Interviewer: The target is the phosphatase-like domain of a beta-lactamase hydrolase-like protein from Hahella: MAFITSRRRLTVSITRLAIDFYVTSSLSSDELEAAAQLGVRSIVNNEPDQEAESESLRRGADALGLSYHSVPSHINADEQTQISSFIDIMEHCEKPVLAFCRSVSNGISLWVMSETRHK

The starting design is a 72-residue minibinder: SPETPAEKFMRLVNQYTKSPEQRRKIYEKFREVYKSDTGEDDFAADMNPEDDEDFKKIVKRFGEFLDRLEQQ

Backbone model:
């Protein structure tokens, strides 16, 4: 994928959308380590229902000195509640952020809403 | 049938972008993303992003661009 600049794809799964915002469609210990190397300070998991080992990822993030945040989990959860949670997390979390999103377009959507809400 | 990622993108952006100033800011970000991928500076030079109807067209055009990229 060459969605952002062709030279800003830093790993197979991590895409940089802005100076302080990255998106990944896969989140494992490998992505956590890559995030730490990129200087990311906060992990935001927008896909908690896709993480069988969310507690393990939280512990991995903690071990790397990264803050770990998760959108409320619920199968077929209220979209507005999940969006509001993401916006609130983005307002208060330390940057840069790595967000786990189902797709890059989901990541852009969330980022847009965060930018418009606070400015 | 469920909403595609691009359809969700269009719906949410239009829902959360409330003022002409916000529209222009979001448009400039779309231009930045589009230029990074295609090398083209402005995908909607014929439109005024602060105009509500033009902004809907801009969002639709950018959403279609994203949909094509995610299908490749």
């Amino acid at each position: 994928m060459a969605f952002i600049t062709s030279r800003r794809r830093l790993t197979v799964s991590i895409t940089r959308l802005a100076i302080d915002f990255y998106v990944t469609s896969s989140l494992s210990s490998d992505e956590l380590e890559a995030a730490a190397q990129l200087g990311v300070r906060s992990i935001v998991n927008n896909e908690p229902d896709q993480e069988a080992e969310s507690e393990s990822l939280r512990r991995g993030a903690d071990a790397l000195g990264l803050s770990y945040h998760s959108v409320p989990s619920h199968i077929n959860a209220d979209e507005q509640t999940q969006i509001s949670s993401f916006i609130d997390i983005m307002e208060h979390c330390e940057k840069p952020v790595l967000a786990f999103c189902r797709s890059v377009s989901n990541g852009i959507s969330l980022w847009v809403m965060s930018e418009t809400r606070h400015k | 049938s469920p909403e595609t990622p691009a359809e969700k993108f269009m719906r949410l952006v239009n829902q959360y972008t409330k003022s002409p100033e916000q529209r222009r800011k979001i448009y400039e970000k779309f231009r930045e993303v589009y230029k990074s991928d295609t090398g083209e500076d402005d995908f909607a030079a014929d439109m005024n992003p602060e105009d509500d109807e033009d902004f809907k067209k801009i969002v639709k055009r950018f959403g279609e661009f994203l949909d094509r990229l995610e299908q490749q």

Where do they meet?

Designer: Mostly along the target's helices. Binder helix 1 lays Leu12 and Tyr16 against target Ile83 and Met113, while its Lys8 and Arg11 pair with target Glu79. Helix 2 covers target Trp111, Val112 and Thr116, and helix 3 reaches target Ser103, Ser105 and Ile108. All the structures and outcomes here are computed predictions, not measurements.

Interviewer: The first trial changes arginine 11 to histidine in helix 1, where the arginine forms a salt bridge with target Glu79. What happens?

Designer: It is a predicted loss, so the starting design remains the parent, the best design so far. The variant cannot be placed reliably on the target. Histidine is shorter and mostly uncharged, so it probably fails to sustain the salt bridge.

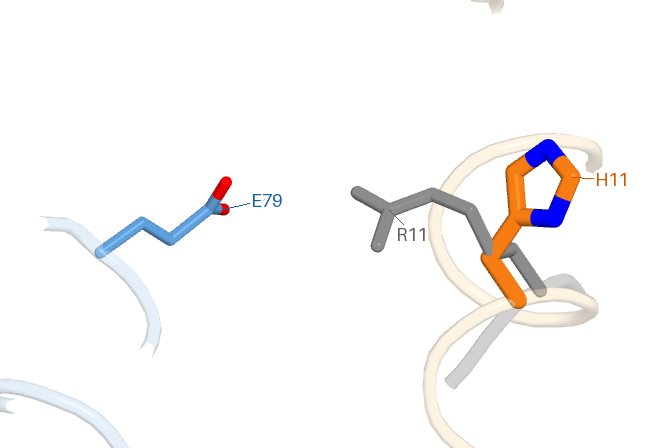
Arginine 11 to histidine beside target Glu79, with the old side chain gray, the new one orange and target residues blue. Here and below, any dashes link polar atoms that lie close in one sampled model; a bond that most other predictions lack is treated as absent in the text.

Interviewer: What about tyrosine 16 to isoleucine? That ring rests on target Ile83 and Met113.

Designer: Predicted binding is about level, and the parent stays. Ile16 touches target Met113 and Arg117 in a shifted pose. Binder Gln15 gains a hydrogen bond to target Gln80 while binder Ile26 leaves target Val112, changes that may offset each other.

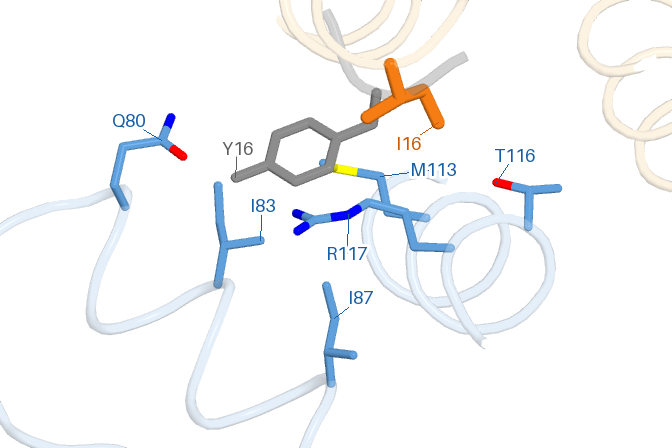
Tyrosine 16 to isoleucine, with target residues including Ile83, Met113 and Arg117.

Interviewer: In helix 2, Ile26 sits against target Val112 and Thr116. How does isoleucine 26 to alanine fare?

Designer: It brings a large predicted gain and becomes the parent. Ala26 only grazes those residues, and binder Lys8 picks up a hydrogen bond to target Asn106. The branched isoleucine was probably too bulky here, and a methyl group may let the helices settle better against the target. Alanine also favors helix formation.

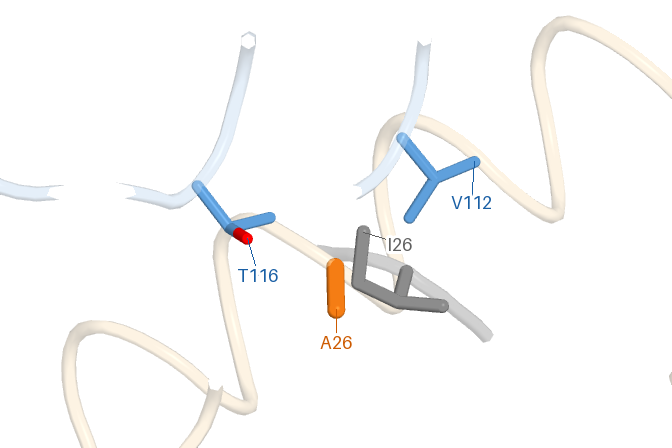
Isoleucine 26 to alanine, with target Val112 and Thr116.

Interviewer: Arg68, in helix 3, has no lasting contact with the target. What does arginine 68 to phenylalanine do?

Designer: The prediction hardly moves, so the replacement is dropped. The ring lies on target Phe3 and Thr5, binder Asp37 hydrogen-bonds to target Thr5 and Ser6, and binder Arg61 meets target Met1. These contacts all involve the start of the target chain, which may be too mobile to offer much.

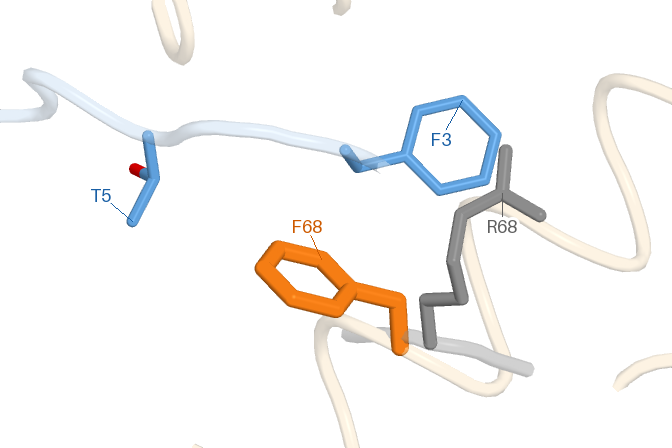
Arginine 68 to phenylalanine, with target Phe3 and Thr5.

Interviewer: And glutamate 21 to leucine? This helix 2 residue just brushes target His118.

Designer: There is no clear predicted change, and the parent stands. Leu21 finds no stable partner, suggesting that the position is too peripheral for a hydrophobic side chain to help.

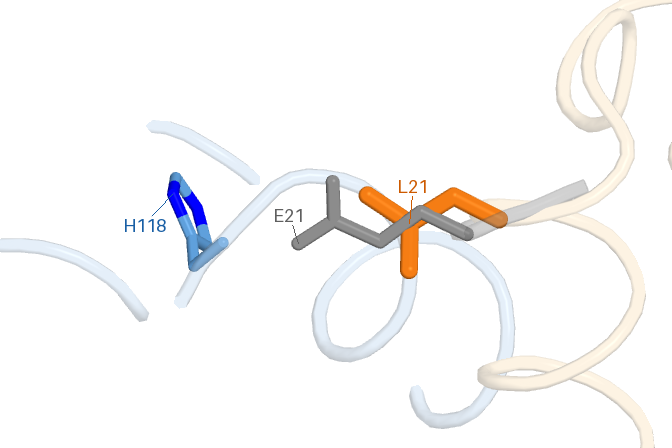
Glutamate 21 to leucine, with target His118.

Interviewer: Farther along helix 2, Asp37 touches target Phe3. What comes of aspartate 37 to isoleucine?

Designer: A predicted gain, carried forward alongside Ala26. Ile37 rests on Leu17, in a target strand. Burying a carboxylate is costly, so a nonpolar side chain plausibly suits this hydrophobic neighbor better.

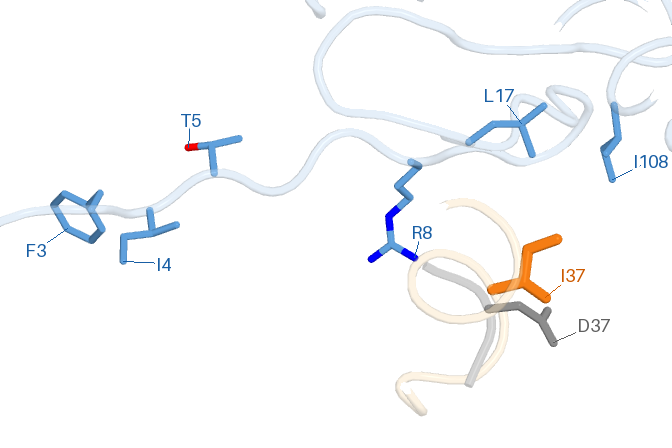
Aspartate 37 to isoleucine, with target residues including Phe3, Leu17 and Ile108.

Interviewer: In this parent, Tyr16 hydrogen-bonds to target Gln80 and contacts target Ile83, Ile87, Met113 and Arg117. What about tyrosine 16 to glutamate?

Designer: The two come out about even in the prediction, and tyrosine stays. Glu16 still touches target Met113 and forms a salt bridge with target Arg117. Binder Lys8 switches from target Asn106 to Glu79, and the backbone of binder Leu66 loses its hydrogen bond to target Ser105. Charge pairing may compensate for lost packing, though isoleucine's similar result suggests the ring is simply dispensable.

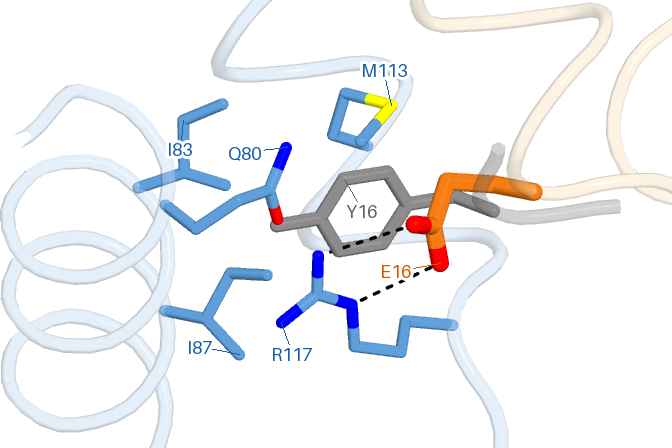
Tyrosine 16 to glutamate, with target Gln80, Ile83, Ile87, Met113 and Arg117.

Interviewer: Besides making that backbone bond, Leu66 in helix 3 leans on target Ser105 and Ile108. How does leucine 66 to serine compare?

Designer: Predicted binding holds steady, so leucine is retained. Ser66 hydrogen-bonds to target Ser105, while binder Glu70 gives up its own bond there and touches target Ser103. Binder Lys8 pairs with target Glu79, and binder Lys29 leaves target Val112. A small polar residue seems acceptable beside the target's serine.

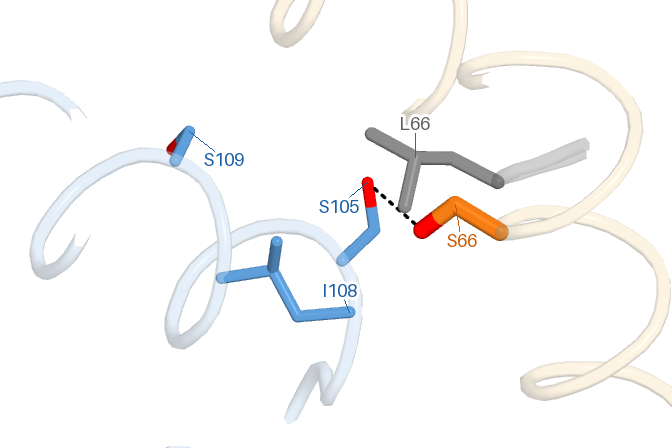
Leucine 66 to serine, with target Ser105, Ile108 and Ser109.

Interviewer: One turn along, binder Leu69 only skims target Ser105 and Ile108. What follows from leucine 69 to lysine?

Designer: The result is a predicted loss, and the parent is kept. Lys69 makes no consistent target contact, and binder Lys8, Lys29 and Ile37 lose their respective contacts with target Asn106, Val112 and Leu17. Such scattered effects suggest that the leucine helps hold the binder's helices in position.

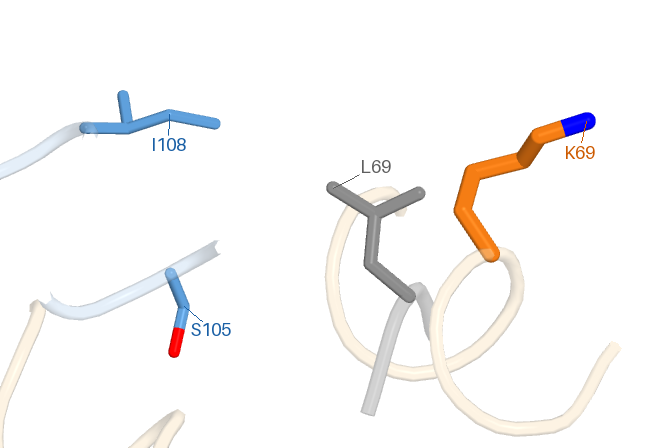
Leucine 69 to lysine, with target Ser105 and Ile108.

Interviewer: Back in helix 1, Gln15 hydrogen-bonds to target Gln80. Does glutamine 15 to glutamate matter?

Designer: Not appreciably in the prediction, so it is not adopted. The hydrogen bond disappears, as does the contact between binder Lys29 and target Val112. That bond probably contributes little, as is common where water can substitute.

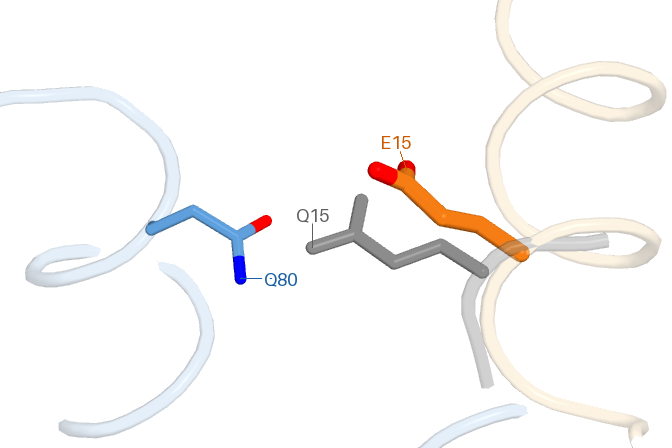
Glutamine 15 to glutamate, with target Gln80.

Interviewer: Val33, in helix 2, nestles against target Ile108 and Trp111. What about valine 33 to tyrosine?

Designer: That gives a large predicted loss, and valine stays. Tyr33 reaches target Thr15 and Leu17 and keeps Ile108, but leaves Trp111. Binder Lys8 trades target Asn106 for Glu79, binder Gln22 takes over from Lys25 at target Thr116, and binder Gln15 loses target Gln80. The ring is probably too big for the valine's space and forces the interface to rearrange.

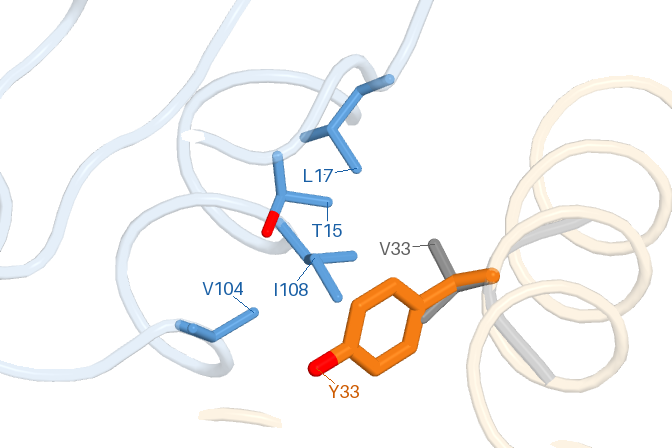
Valine 33 to tyrosine, with the old binder overlaid on the new pose beside target Thr15, Leu17, Val104 and Ile108.

Interviewer: Thr17, in the loop after helix 1, has no regular partner on the target. How does threonine 17 to valine turn out?

Designer: It yields a predicted gain and joins the parent. Val17 lightly touches target Met113 and Thr116. Binder Lys8 gains a salt bridge to target Glu79, although binder Leu12 slips off target Met113. Exchanging a hydroxyl for a methyl may suit the nearby methionine, but such faint contacts explain the result only partly.

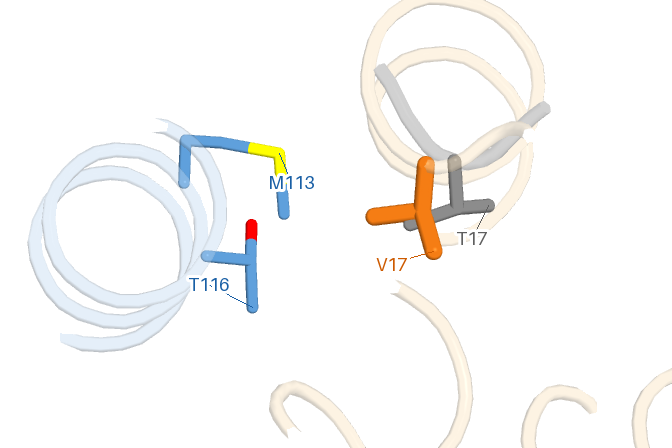
Threonine 17 to valine, with target Met113 and Thr116.

Interviewer: And alanine 44 to glycine, in a binder loop clear of the target?

Designer: The predicted outcome is essentially unchanged, so alanine remains. Gly44 is also out of reach. Binder Pro5 meets target Ser105 and binder Lys8 loses its salt bridge to target Glu79, with no obvious link to this loop.

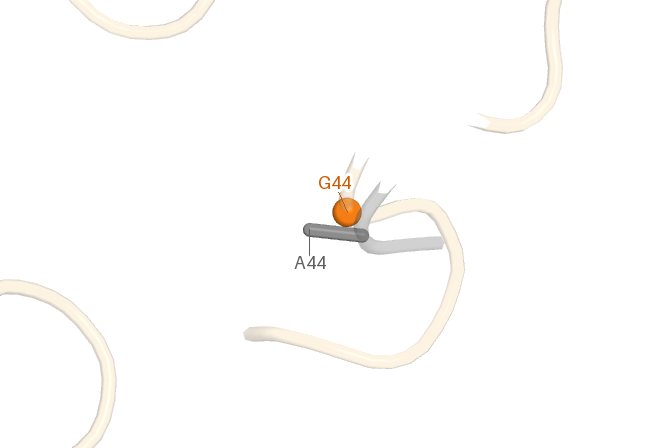
Alanine 44 to glycine, with no target residue near enough to draw.

Interviewer: Binder Leu66 still lies against target Ser105 and Ile108, with its backbone bonded to that serine. What does leucine 66 to tyrosine give?

Designer: A large predicted loss, which leaves the parent in place. Tyr66 contacts target Val104, Ser105 and Ile108 and hydrogen-bonds to the Ser105 backbone, while binder Lys8 loses target Asn106. Since serine is tolerated here, excess bulk is the likely problem. A side chain can touch more of the target and still fit less well.

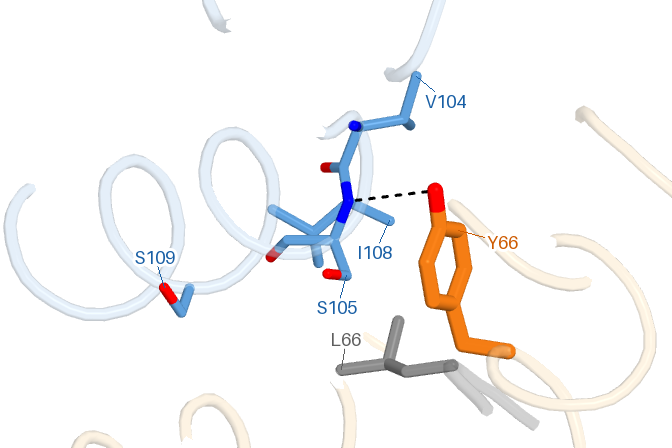
Leucine 66 to tyrosine, with target Val104, Ser105, Ile108 and Ser109.

Interviewer: Phe30, in helix 2, presses on target Val112. What happens with phenylalanine 30 to methionine?

Designer: This replacement is a predicted gain and makes the new parent. Met30 keeps that contact, while binder Pro5, Phe9 and Leu12 gain contacts with target Ser105, Val112 and Met113, respectively. Binder Lys29 loses its packing and salt bridge with target Glu115, and binder Ser36 its bond to the backbone of target Arg16. Flexible methionine may leave helix 1 room to seat more closely, outweighing those losses.

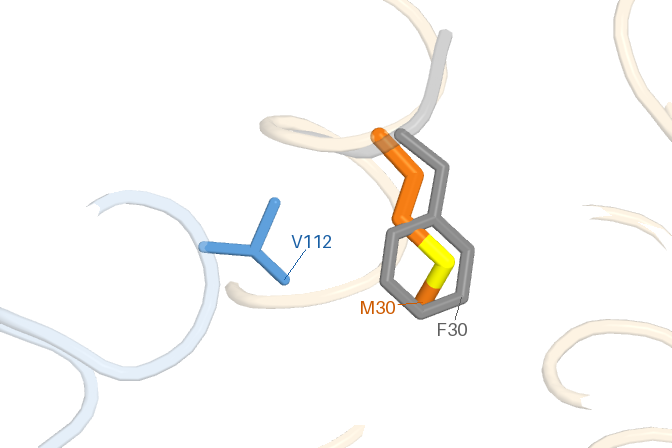
Phenylalanine 30 to methionine, with target Val112.

Interviewer: In helix 3, Glu70 hydrogen-bonds to target Ser105. What about glutamate 70 to aspartate?

Designer: Neither a gain nor a loss is predicted, and glutamate stays. Asp70 keeps the bond, although the backbone of binder Leu66 loses its own to the same serine. Either length of carboxylate appears to serve.

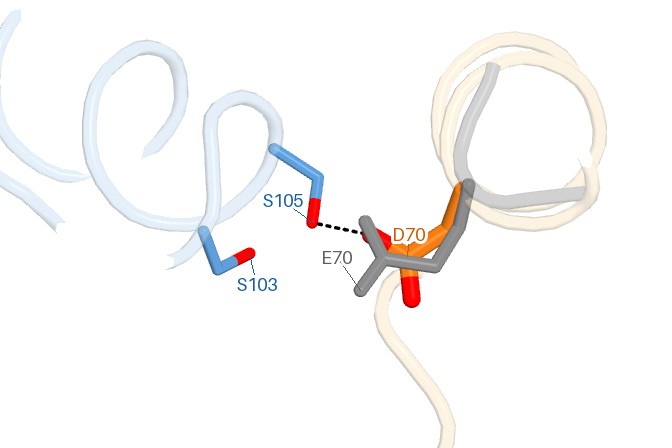
Glutamate 70 to aspartate, with target Ser103 and Ser105.

Interviewer: Which design comes out best overall?

Designer: The one combining isoleucine 26 to alanine, aspartate 37 to isoleucine, threonine 17 to valine and phenylalanine 30 to methionine. It shows a large predicted gain over the start, with a confidently modelled interface. Its sequence is: SPETPAEKFMRLVNQYVKSPEQRRKAYEKMREVYKSITGEDDFAADMNPEDDEDFKKIVKRFGEFLDRLEQQ

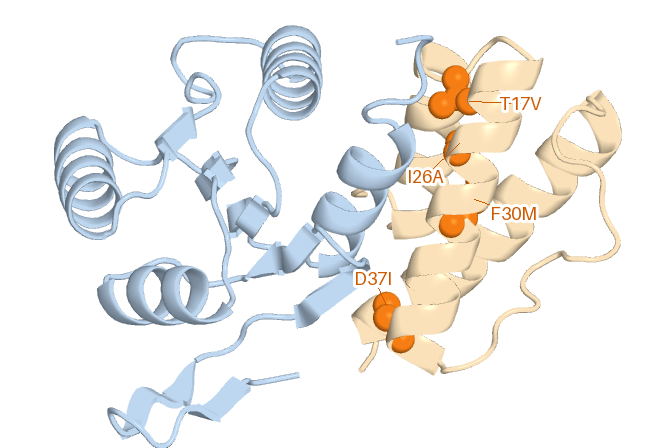
The final complex, with the target pale blue, the binder pale orange and the side chains that differ from the start as orange spheres.

Interviewer: So what does this target want from a binder?

Designer: The predictions favor closely fitted nonpolar side chains over target Leu17, Ile83, Ile108, Trp111, Val112 and Met113. On the binder, that means a small residue at 26, flexible methionine at 30, compact valine at 33, and branched hydrophobic residues at 17 and 37. Binder Phe9, Leu12 and Phe62 also cover this surface, though no trial tests them. Around it, the predictions favor keeping binder Arg11 opposite target Glu79, and the best design has hydrogen bonds from binder Lys8 to target Asn106 and from binder Glu70 to target Ser105.

Binder positions 15, 16, 21, 44, 68 and 70 tolerate the replacements tried, without benefit. The predictions argue against histidine at 11, lysine in place of Leu69 and, most strongly, a bulky tyrosine at 33 or 66, both beside target Ile108.